A nanobody against the phage protein Acb1

A tryptophan on a helix near the C-terminus stands out in this site on Acb1, the anti-CBASS protein of Yersinia phage phiR1-RT. The rest of the site mixes aromatic rings, leucines and charged side chains.

Target: MLTFDEAAEGLYVAAKYSELTLDAIEMLQRELKVPNPVPREKIHSTICYSRVMVPYSVASGSFEVATSGHLEVWNHGSSPLLVLVLDSDYLRCRHQYARAIGATHDFQDYTPHITLSYNVGVLKYPKEKYPIRVVLDREYKEPLKLDWADDLK

Starting nanobody: QVQLVESGGGLVQPGGSLRLSCAASGFTFGDYLDIWVRQAPGKGPEWIAYIAPNGGAYRDDSTKGRFTISRDNAKNTLYLQMTSLKPEDTALYYCARYELGPGVKAYRGPGTQVTVSS

Backbone model:
């Protein structure tokens, strides 16, 4: 095991959703017979992953962050992902807040979404706008650091 | 038990190329941020390149496109293709994996040494 001085930290920020929203997401996964579905406890939307730590203030509260979205399959690398792209000014504004206080963003665009499957294969799915109430439970943040001494196990 | 193990390091001439591998085992499907990090003697760790959970691959622009990260999910292996190597690239290279979601977990391998010298 290698021992290092503590490394620079990054930041991860995401949104968790209400139980009713999670019920709706699970229903969608079941109705479409989504292969390799993302488990309920891992349903979320990323707001930011940044190579530098910034003083992001997380929000909480029971309010709508989207009332609709649409399904897409993203083919980056070897596993096609099924995502619900959200029509969410809230999530876009929160991402912009992170950027305004110095967070990095190494991707070209920010697309707020919920991943429904990490490996969807060739599933047929509806392409049109999908009405769905997406209700925030809370945002959360975590440092992205390497724990040099005890990361295994 | 999850594990990351790097390989592919060694001694190489300036201008040469190496392909580093990071074999991942014991991991299930997940929302993973996969990273190559290097640490030169007497310096802190440096983030080089990463693959986002959606599969998009990104590299630090400071390497001027010389390093490329990729992932082969069938082999559960992360790669770092290094070209046009320079003496300042001499470092211990290791891969790290963040399992994203509620309660982020981080994993790191022991590293593989890259030495660029004539």
């Amino acid at each position: 095991m290698l021992t290092f001085d503590e490394a620079a930290e990054g930041l991860y920020v995401a949104a968790k959703y209400s139980e009713l929203t999670l019920d709706a997401i699970e229903m969608l996964q079941r109705e479409l017979k989504v292969p390799n579905p993302v488990p309920r406890e891992k349903i979320h939307s990323t707001i930011c992953y940044s190579r530098v730590m910034v003083p992001y203030s997380v929000a909480s509260g029971s309010f709508e962050v989207a009332t609709s979205g649409h399904l897409e399959v993203w083919n980056h690398g070897s596993s096609p992902l099924l995502v619900l792209v959200l029509d969410s000014d809230y999530l876009r504004c929160r991402h912009q807040y992170a950027r305004a206080i110095g967070a990095t963003h190494d991707f070209q665009d920010y697309t707020p979404h919920i991943t429904l499957s990490y490996n969807v294969g060739v599933l047929k799915y509806p392409k049109e706008k999908y009405p769905i109430r997406v209700v925030l439970d809370r945002e959360y943040k975590e440092p992205l650091k390497l724990d040099w001494a005890d990361d295994l196990k | 038990q999850v594990q990351l193990v790097e390989s592919g390091g060694g001694l190489v001439q300036p201008g040469g190329s190496l392909r580093l591998s990071c074999a991942a085992s014991g991991f299930t499907f997940g929302d993973y941020l996969d990273i190559w990090v290097r640490q030169a003697p007497g310096k802190g760790p440096e983030w080089i390149a990463y693959i986002a959970p959606n599969g998009g691959a990104y590299r630090d622009d400071s390497t001027k496109g010389r390093f490329t990260i990729s992932r082969d999910n069938a082999k559960n292996t992360l790669y770092l293709q290094m070209t046009s190597l320079k003496p300042e690239d001499t470092a211990l290279y290791y891969c790290a994996r963040y399992e994203l979601g509620p309660g982020v977990k981080a994993y790191r391998g022991p590293g593989t040494q890259v030495t660029v010298s004539s």

The structures and the direction of every binding change are computed predictions, unchecked by experiment. Numbering is sequential along each chain, not by an antibody scheme, and replacements are always in the nanobody.

The first variant is G30→M + A106→Y, at residues that graze target Y118 and K145, respectively. Predicted binding is about unchanged. The pose shifts, with M30 against target Y118 and Y106 against target W148 and D151, but losses elsewhere may offset these gains. The starting sequence remains the working design.

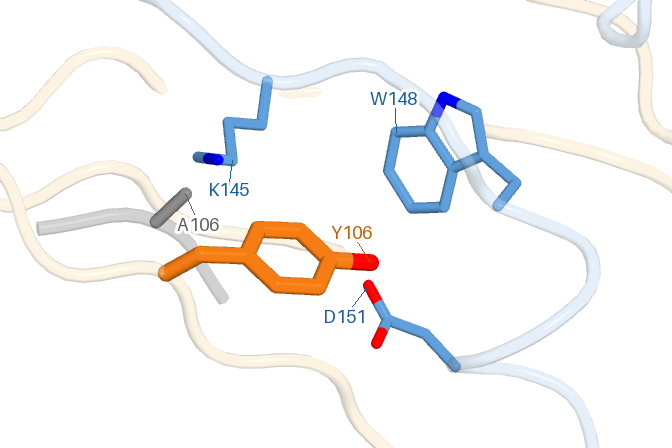
A106→Y beside target K145, W148 and D151, with the old side chain gray, the new one orange and target residues blue. Dashes in these pictures mark polar contacts in a single prediction; a bond that most other predictions lack is treated as absent in the text.

A52→I + P53→I alters CDR2, where both old residues touch target Y49 and A52 also meets target F107. This variant is predicted to bind more tightly and becomes the working design. I52 keeps both aromatic partners, while I53 reaches target L81 and Y118. Larger aliphatic side chains probably bury more of this hydrophobic surface, though their separate shares are unknown.

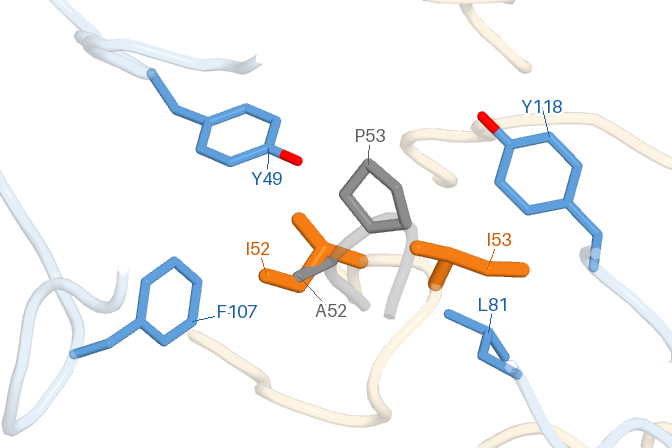
A52→I + P53→I among target Y49, L81, F107 and Y118.

In CDR3, G101→M + P102→V replaces a glycine whose backbone hydrogen-bonds to target Y140 and a proline resting on target K42 and H44. It is predicted to bind about equally well and is set aside. In a shifted pose, M101 meets target Y12, K16, H44 and Y140, but V102 makes little contact, suggesting an even trade.

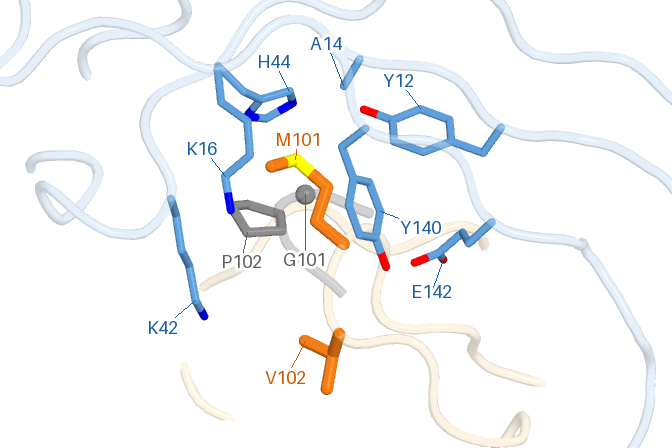
G101→M + P102→V near target Y12, K16, H44, Y140 and E142.

A57→Y + G103→H enlarges two residues that only brush the target, A57 at F107 and G103 at Y140 and E142. The result is a poorer predicted binder. Neither ring finds a firm partner, the pose moves, and binder D31 loses its hydrogen bond to target H44. The added bulk may be hard to accommodate.

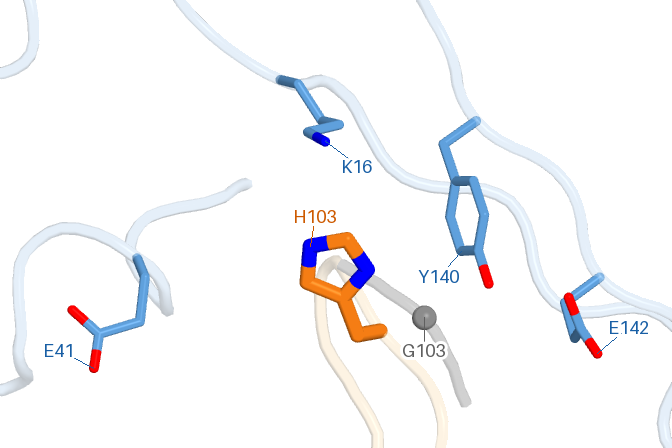
G103→H near target K16, E41, Y140 and E142.

A57→S + Y98→F changes the same alanine and a tyrosine that lies on target L144 and hydrogen-bonds to the target's K145 backbone. It is predicted, with some doubt, to bind worse. F98 touches target L144, L146 and W148 but lacks the hydroxyl for that bond. This loss could matter, as could the serine.

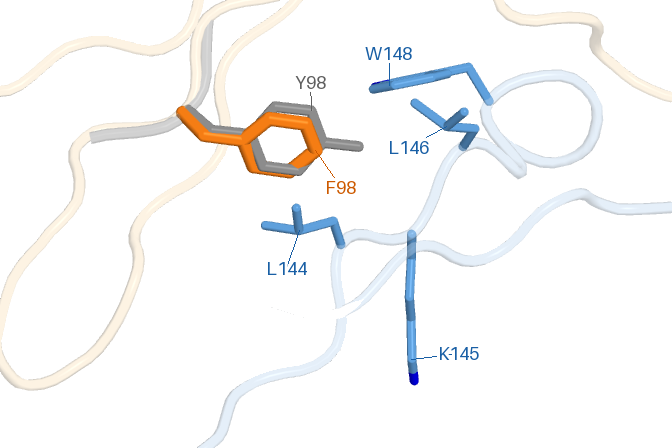
Y98→F beside target L144, K145, L146 and W148.

Y50→W + G103→Y pairs the lightly engaged glycine with a tyrosine that contacts target R51, D106 and F107. The variant is predicted to bind more weakly. W50 preserves a hydrogen bond to target D106 but leaves F107, and Y103 bonds to target K16. The pose shifts and binder D31 again parts from target H44, so the larger rings may displace useful contacts.

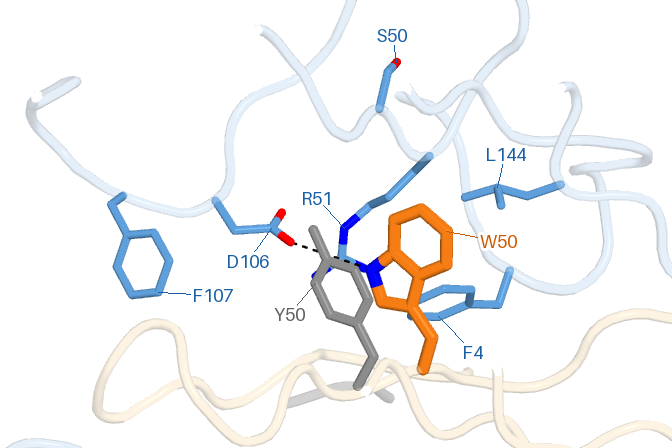
Y50→W among target F4, S50, R51, D106, F107 and L144.

I52→A + A57→S trims the isoleucine lying on target Y49 and F107 and adds a hydroxyl near the latter. This is probably a poorer predicted binder. A52 hardly reaches either ring, which suggests lost hydrophobic packing, although S57 is common to both doubtful declines.

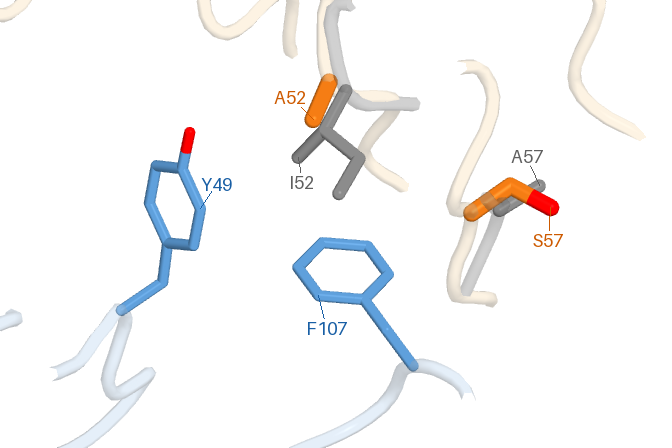
I52→A + A57→S beside target Y49 and F107.

P102→E alone replaces the proline against target K42 and H44. It is predicted to bind better and joins the working design. E102 lies against target K16 and Y140 and forms a salt bridge with target R138, while the backbone of binder G103 gains a hydrogen bond to target E142. Charge pairing is the likely reason, perhaps helped by freeing the loop from proline.

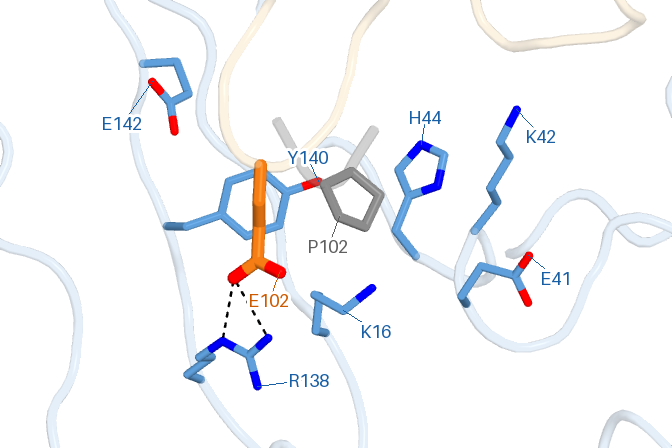
P102→E among target K16, K42, H44, R138 and Y140.

I52→V + A96→W shortens the side chain on target Y49 and F107 and enlarges one touching target W148. This variant is predicted to bind far more weakly. V52 keeps both partners and W96 meets target L146, W148 and D151, so local contacts do not explain the drop. Binder I53 loses target Y118, hinting at a wider disturbance.

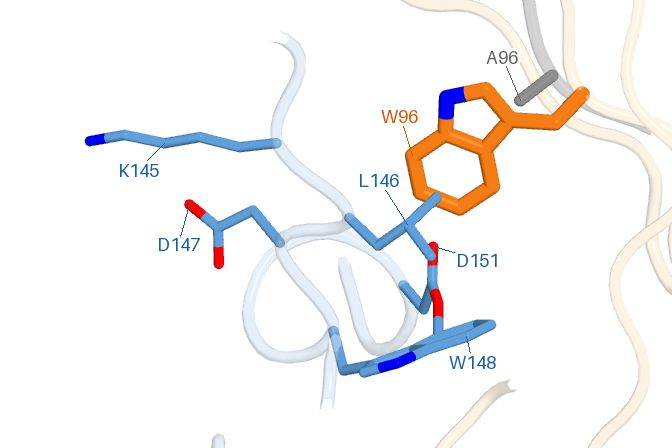
A96→W near target L146, W148 and D151.

I52→A + I53→P restores the original CDR2, removing the isoleucines that cover target Y49, F107, L81 and Y118. It is predicted to bind worse. P53 returns to target Y49, the pose changes, and binder D31 loses target H44 and Y118. The isoleucine pair appears to help seat neighbouring CDR1, and it stays.

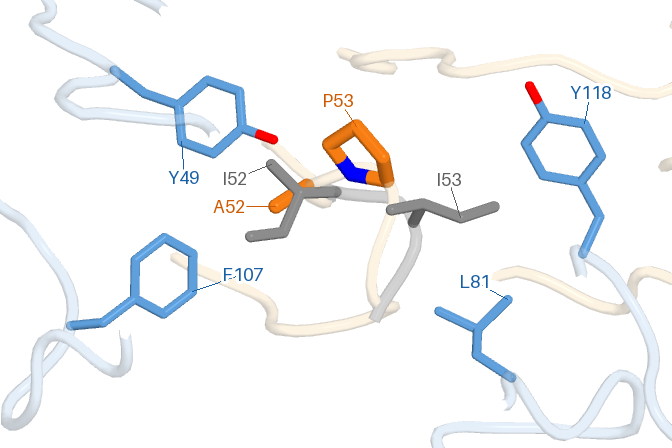
I52→A + I53→P among target Y49, L81, F107 and Y118.

A96→L + G101→Y replaces the alanine on target W148 and a glycine now just skimming target Y12, Y140 and E142. Predicted binding stays level, and neither replacement is kept. L96 meets target L146 and Y101 meets target K42 and H44, while binder V37 loses target F4 and W148. Contact seems merely to be redistributed.

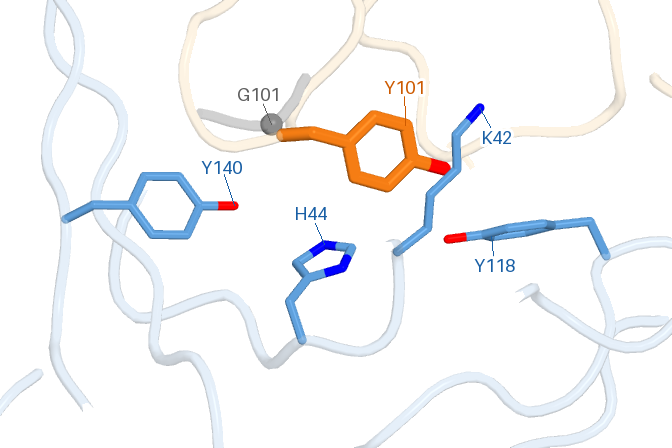
G101→Y near target K42, H44, Y118 and Y140.

F29→V + Y98→W changes a CDR1 ring on target Y118 and N119 and the tyrosine on target L144 and K145. It is predicted to bind slightly more tightly, and both replacements carry forward. V29 retains target Y118 and gains a backbone hydrogen bond to target K42. W98 preserves the bond to the target's K145 backbone, plausibly through its indole NH, and adds target L146. Either replacement could supply the gain.

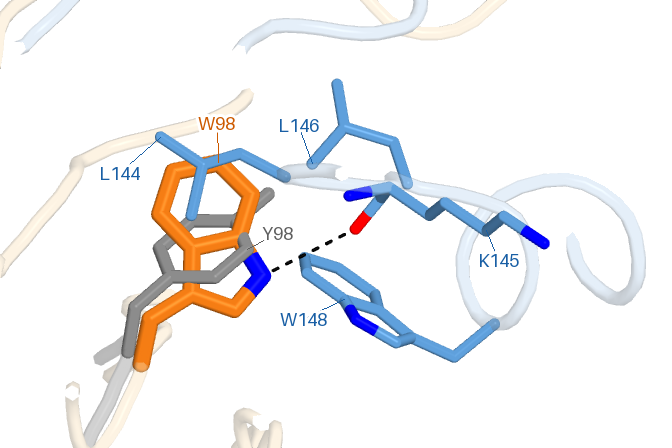
Y98→W beside target L144, K145, L146 and W148.

I52→N puts a polar amide in place of the isoleucine against target Y49 and F107. It is a far poorer predicted binder. The nanobody cannot be placed reliably, so its new contacts are unknown. Asparagine resembles isoleucine in size, which points to polarity as the problem on this aromatic patch.

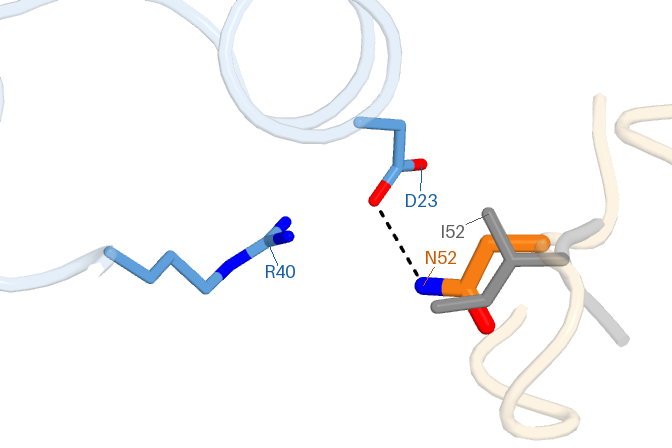
I52→N with target D23 and R40, the previous binder overlaid on the variant's pose.

W98→F + A106→K changes the tryptophan along target L144 to L146 and an alanine now touching target W148. Predicted binding is much the same, so the working design stands. F98 gives up the hydrogen bond to the target's K145 backbone, but K106 supplies one and forms a salt bridge with target D147, possibly compensating.

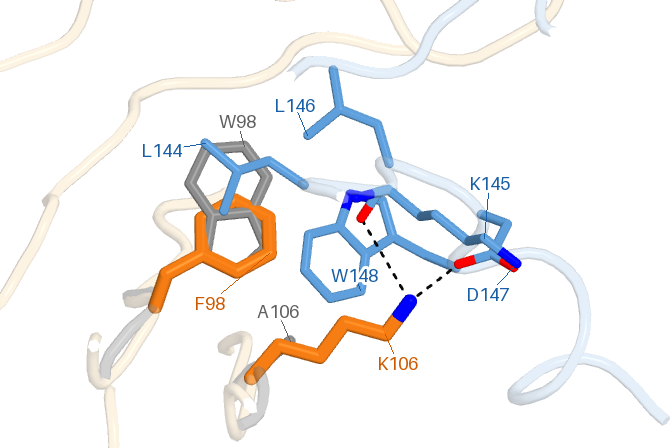
W98→F + A106→K along target L144 to W148.

N54→D + A106→S replaces an asparagine loosely adjoining target W74, H76 and L81, and the alanine on target W148. It is an equivalent predicted binder and is not adopted. D54 settles against target W74 and H76, while S106 leaves target W148, and these effects may cancel.

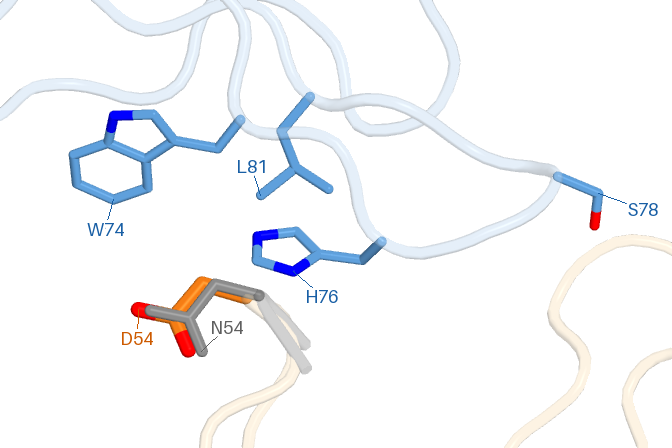
N54→D near target W74, H76, S78 and L81.

The best design overall carries F29→V + A52→I + P53→I + Y98→W + P102→E. It is predicted to bind far better than the start, with moderate confidence in the modelled interface.

Final nanobody: QVQLVESGGGLVQPGGSLRLSCAASGFTVGDYLDIWVRQAPGKGPEWIAYIIINGGAYRDDSTKGRFTISRDNAKNTLYLQMTSLKPEDTALYYCARWELGEGVKAYRGPGTQVTVSS

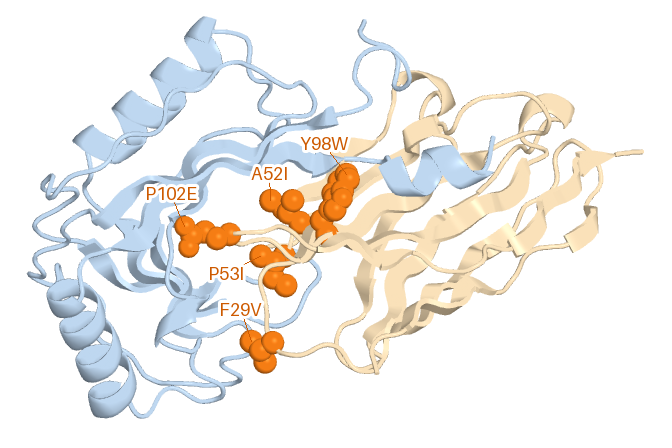
The final complex, with the target pale blue, the nanobody pale orange and its replaced side chains as orange spheres.

Against this target, the predictions favor a hydrophobic CDR2, with I52 on target Y49 and F107 and I53 on target Y118. In CDR3 they favor an acidic residue at 102 facing target R138 and, less firmly, an aromatic hydrogen-bond donor at 98 along target L144 to L146. Retained polar links complete the interface: binder D31 to target H44, binder Y50 to target D106, and binder E99 to target K42.

The predictions argue most clearly against a polar residue such as asparagine at 52. Larger rings at 50, 57, 96 and 103 also warrant caution, although each appears only alongside another replacement. New contacts at 30, 54, 101 and 106 bring no net predicted gain in the combinations tried, so any added contact should be weighed against those it displaces.